# Mutating a helical minibinder against a Comamonas DUF7684 family protein

The target is a DUF7684 family protein from Comamonas.

Target sequence: MTVFNLEMIDLQSIGSIVLTPHPSVCLLVIDAISPAMDFKGLVRTLIPAGCQYFMILGHAAEDVHDALDDAIDNCDLGYCGTPTAVHNDESTEDVASFLLNAAIPGESNVRCVVGYDNEYDAVPEIVQKLRVEYSRSK

Starting binder: SRERILEHVKRKILNFIHNGLIRLRIARAETLEERREIYSLVADQVERQVRRKRRRNGLSDEEYAELRAVAEEGLAELRAIVEA

The two are predicted to dock like this:
Amino acid sequence: MTVFNLEMIDLQSIGSIVLTPHPSVCLLVIDAISPAMDFKGLVRTLIPAGCQYFMILGHAAEDVHDALDDAIDNCDLGYCGTPTAVHNDESTEDVASFLLNAAIPGESNVRCVVGYDNEYDAVPEIVQKLRVEYSRSK
Amino acid sequence: SRERILEHVKRKILNFIHNGLIRLRIARAETLEERREIYSLVADQVERQVRRKRRRNGLSDEEYAELRAVAEEGLAELRAIVEA
Repeated sequence: MTVFNLEMIDLQSIGSIVLTPHPSVCLLVIDAISPAMDFKGLVRTLIPAGCQYFMILGHAAEDVHDALDDAIDNCDLGYCGTPTAVHNDESTEDVASFLLNAAIPGESNVRCVVGYDNEYDAVPEIVQKLRVEYSRSK
Repeated sequence: SRERILEHVKRKILNFIHNGLIRLRIARAETLEERREIYSLVADQVERQVRRKRRRNGLSDEEYAELRAVAEEGLAELRAIVEA
């Protein structure tokens, strides 16, 4: 039996988040960029935790993409090749399909980290779709 | 510089195409149809990223043509893996 490894994190608390290192794909759902948003902290938390791919959704996704790319390029982690992509023009079904079928290896236990920046309401639909799609993959 | 900007966006596109997790998923797919479906999803996303990078960085027509050529070459390499 394969268990879907999913972690939910509040990006507004990124400085206090502790993740056990594990190969991961990170789905970021960000509705608005605030001036206090800590993209350097996000990179310094998630990349050492094992993030190998950032998928970006939300109303601010294009601006987040630019800022995240800058933070990755300027981090002191010795690695600057982590891929990022905006998935805003895709349905939640298509995003879940991409994550589970294109980004996560079939037999590998890659962790899905879902990060959100505000009230959790925008995230529950995508998480439900991920769980449903994972169950159907058999 | 414009040359440095163009090199940066090319690298980001290639980093996406060469995503190890996507490559591993393609390698483990059981059918050619499944591999082609994954390729189609990746290729669609690359097209969106190329257009987005053009818009966000104000690329000239010549710069855009260079970016498209790099993306097309990277996708051709991925397609070869898919079809093998």

All structures here were modeled, so every effect on binding is a prediction rather than a measurement.

## Helices 1 and 3 along the target's acidic helix and strand

The first candidate was R11K+Q45S. Binder R11, in helix 1, formed a salt bridge with target D73, while Q45, in helix 3, lay against target A85 and H87 and hydrogen-bonded to the V86 backbone. In silico, the pair lowered affinity sharply. No reliable bound arrangement emerged, and the effects of the two shorter side chains could not be separated.

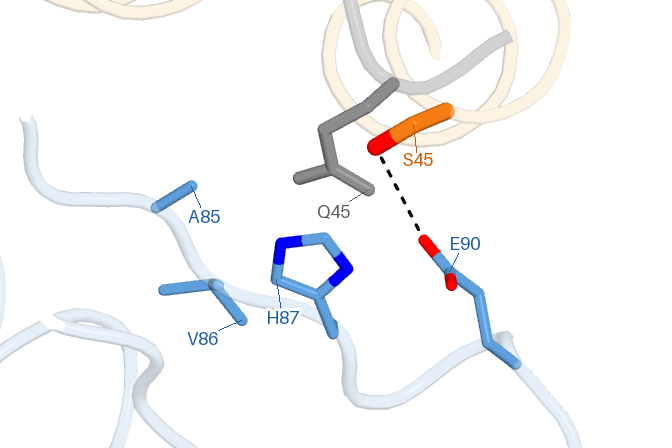
Q45S near target A85, V86, H87 and E90, with the old side chain gray, the new one orange and target residues blue. These views use one predicted model apiece and draw its polar contacts as dashes; the description keeps to bonds found in a majority of the models.

K12M+Q45M changed Q45 again, along with the helix 1 lysine that paired with target D69 and D73. This variant lost much of its predicted affinity, and its placement was also uncertain. Methionine can replace neither lysine's charge nor glutamine's amide, though either mutation could have been responsible.

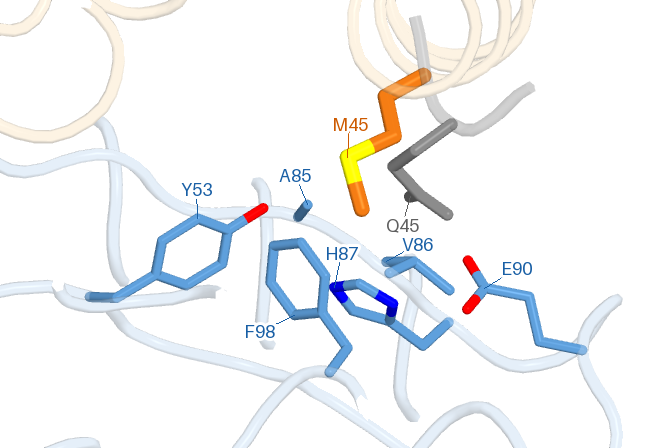
Q45M near target Y53, A85, V86, H87, E90 and F98.

V42L enlarged a helix 3 residue that only grazed target F98. Scoring suggested poorer binding. The leucine did reach F98, but binder F16 lost that ring, and R11 and N15 lost target D73 and G81. The added bulk may have unsettled helix 1.

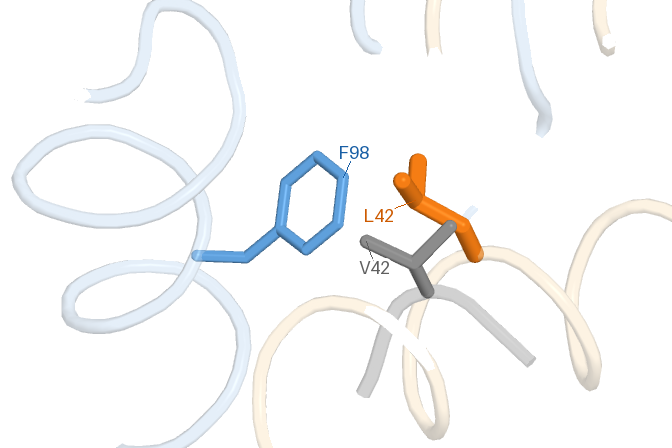
V42L beside target F98.

R52Q replaced a helix 3 arginine that rested on target E62, H65 and V86, hydrogen-bonding to H65 and pairing with D66. In silico, it reduced affinity. Glutamine only skimmed E62, H65 and V86, so it was probably too small to cover this patch.

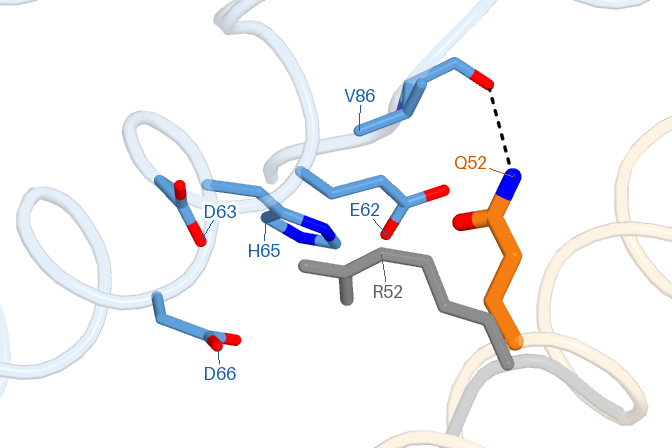
R52Q near target E62, D63, H65, D66 and V86.

Q49I altered a helix 3 glutamine that lay on target A85 and hydrogen-bonded to the T84 backbone. The variant lost predicted affinity, leaving the starting design as the incumbent. Isoleucine kept the A85 contact, but its branched, nonpolar side chain likely suited the strand's exposed backbone less well.

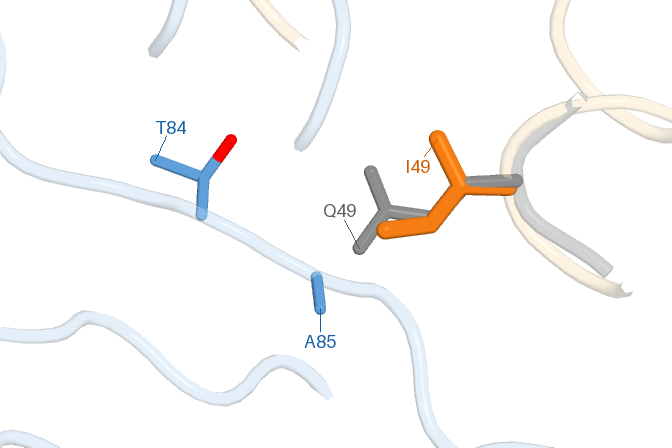
Q49I near target T84 and A85.

## Helix 2 and the end of helix 1

L21F+R28E changed two helix 2 residues: L21 sat against target Q52 and P105, and R28 just brushed target S108. Scoring suggested far better binding, and this candidate became the incumbent. F21 kept the leucine's partners and extended to target P23, S24, V25 and V110. E28 settled on P105 and hydrogen-bonded to the G106 backbone. The ring plausibly filled a largely nonpolar hollow, but neither mutation was tried alone, so the credit belonged to the pair.

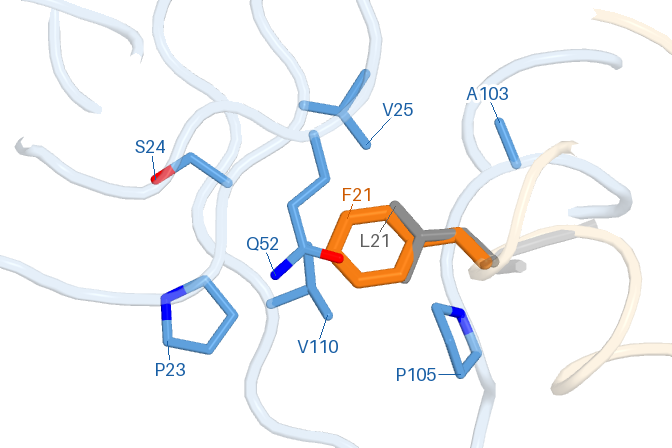
L21F among target P23, S24, V25, Q52, A103, P105 and V110.

N15E put a charge on the helix 1 residue lying against target G81. In silico, it weakened binding. Glutamate still touched G81, and the small shifts elsewhere offered no clear explanation. Another negative charge may have been unwelcome near such an acidic surface.

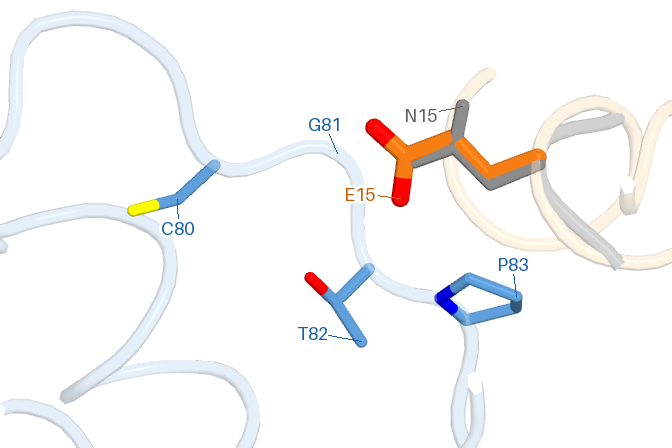
N15E beside target C80, G81, T82 and P83.

## Around target E62, D69 and A85

R52H came next. In the incumbent, binder R52 lay across target E62 and V86 and formed salt bridges with E62 and D89. The variant suffered a large loss of predicted affinity. Histidine retained only the packing on E62, apparently giving up the charge pairs without being able to reach V86.

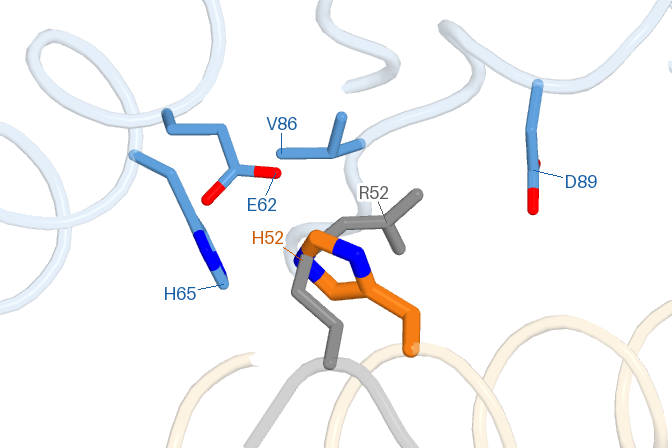
R52H near target E62, H65, V86 and D89.

R55S removed another helix 3 salt bridge to target E62. Scoring suggested weaker binding. Serine made no lasting contact with the target, consistent with this position needing a long, positive side chain.

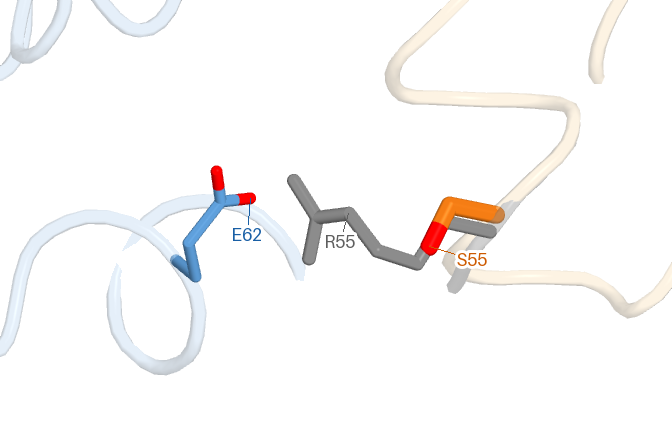
R55S near target E62.

K12G deleted the binder side chain that lay on target D69 and paired with D69 and D73. In silico, affinity fell steeply. Glycine had no stable contact, and its flexibility may also have loosened helix 1. The result suggested that losing K12 could have contributed to the earlier K12M+Q45M outcome.

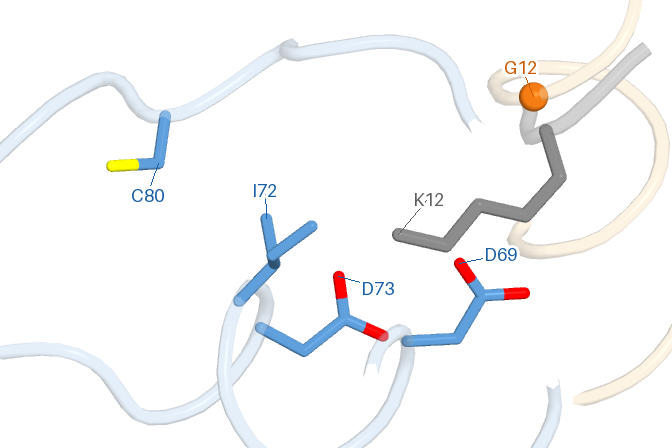
K12G near target D69, I72, D73 and C80.

R55Y put an aromatic ring in place of the arginine paired with target E62. This variant lost a great deal of predicted affinity. The binder shifted, leaving Y55 only glancing off target D69, while R11 and K12 both lost their salt bridges to D73. As with serine, the E62 pairing was gone, and accommodating the ring may have added to the cost.

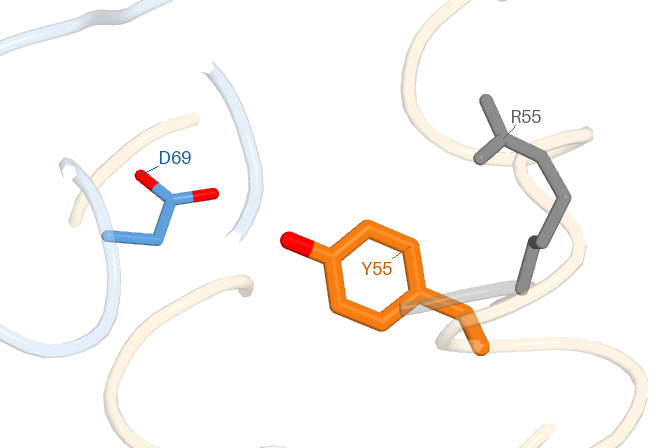
R55Y near target D69, with the old binder laid onto the new pose.

Q49S shortened the binder glutamine, which in the incumbent simply rested on target A85. Scoring suggested much poorer binding. Serine held no consistent contact, and binder R48 lost its salt bridge to target D89. Together with Q49I, this implied that reaching A85 mattered but was not enough by itself.

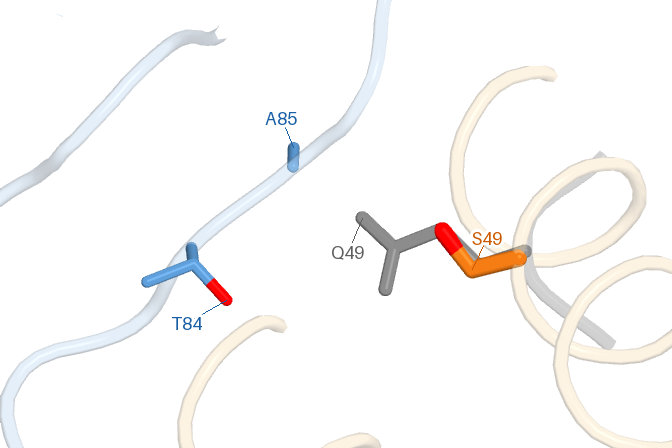
Q49S near target T84 and A85.

R52Y returned to the binder arginine that covered target E62 and V86 and paired with E62 and D89. In silico, it raised affinity, and it joined L21F+R28E in the new incumbent. Tyrosine gave up both salt bridges but still packed on E62 and V86, which neither glutamine nor histidine had managed. Spanning this patch therefore seemed more important than carrying a charge.

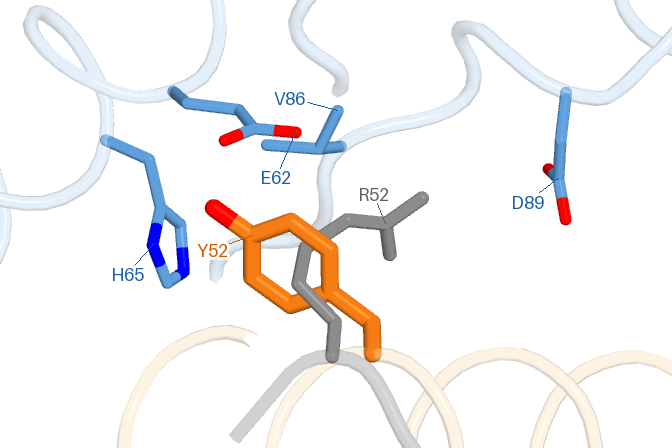
R52Y near target E62, H65, V86 and D89.

## The F98 patch, the P105 loop and the D73 edge

Q45H changed a binder residue that now lay against target H87 and F98. The variant lost predicted affinity. Histidine kept both contacts and added a hydrogen bond to target Y53, but binder N19, R25 and I38 lost their packing on target P83, I104 and A102, respectively. The rigid ring may have gained locally at the expense of the wider fit.

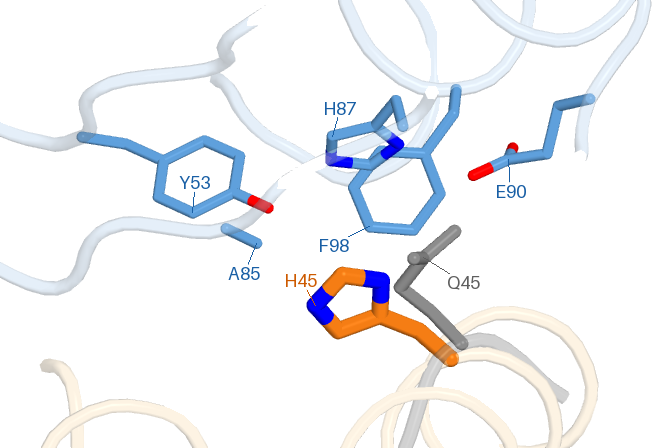
Q45H near target Y53, A85, H87, E90 and F98.

E28D+Q49E altered two separate sites. Binder E28 lay on target P105 and hydrogen-bonded to the G106 backbone, close to the like-charged E107, while Q49 rested on target A85. Scoring suggested far weaker binding. The shorter D28 hardly reached the loop, whereas E49 kept A85 and gained a hydrogen bond to the V86 backbone. Lost reach at 28, added negative charge at 49, or both could have been the cause.

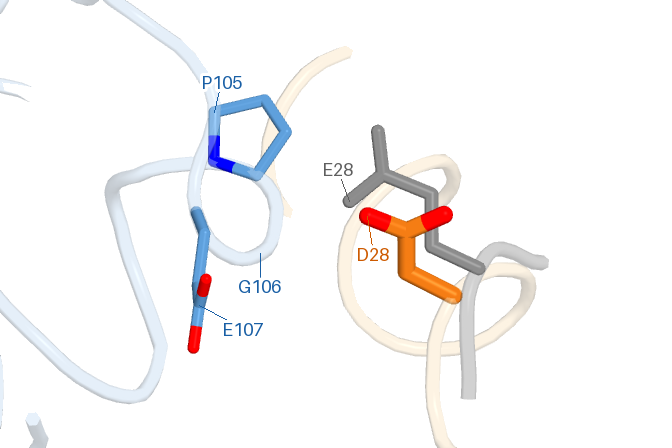
E28D near target P105, G106 and E107.

H8R replaced a helix 1 histidine that only brushed target D69 and D73 in the incumbent. In silico, it improved affinity, and it was carried forward. Arginine formed salt bridges with D70 and D73 and a hydrogen bond to the D69 backbone. Its length and dependable positive charge probably suited this acidic cluster.

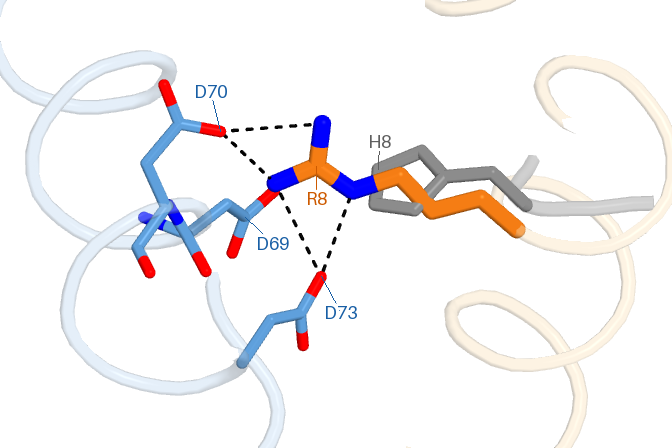
H8R near target D69, D70 and D73.

## What the target wants from a binder

The best design overall was H8R+L21F+R28E+R52Y, with a confidently modeled interface and far better predicted binding than the start.

Final binder: SRERILERVKRKILNFIHNGFIRLRIAEAETLEERREIYSLVADQVERQVRYKRRRNGLSDEEYAELRAVAEEGLAELRAIVEA

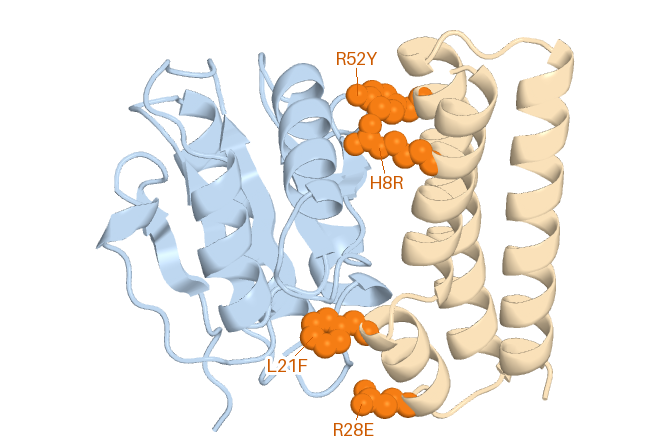
The final complex, with the target pale blue, the binder pale orange and the side chains that differ from the start as orange spheres.

The predictions favored long, positive side chains facing the target's acidic helix: binder R8 and K12 toward the D69, D70 and D73 cluster, and R55 toward E62. Binder R11 and R56 made similar salt bridges, though neither was changed alone. Position 52 was the exception, where a tyrosine spanning target E62 and V86 did better than arginine.

Around the target's P105 loop, the models favored an aromatic ring at binder position 21 together with glutamate at 28. In the middle, they preferred glutamine at 45 and 49, the small valine at 42 and neutral asparagine at 15. Binder F16, never mutated, packed on target Y53, P83 and F98 in the final model.

The predictions argued against removing the positive charge at binder position 12 or 55, shortening 49 or 52, and adding bulk at 42 or negative charge at 15. They also disfavored mutations such as V42L and Q45H, which gained a local contact while others slipped away across the interface.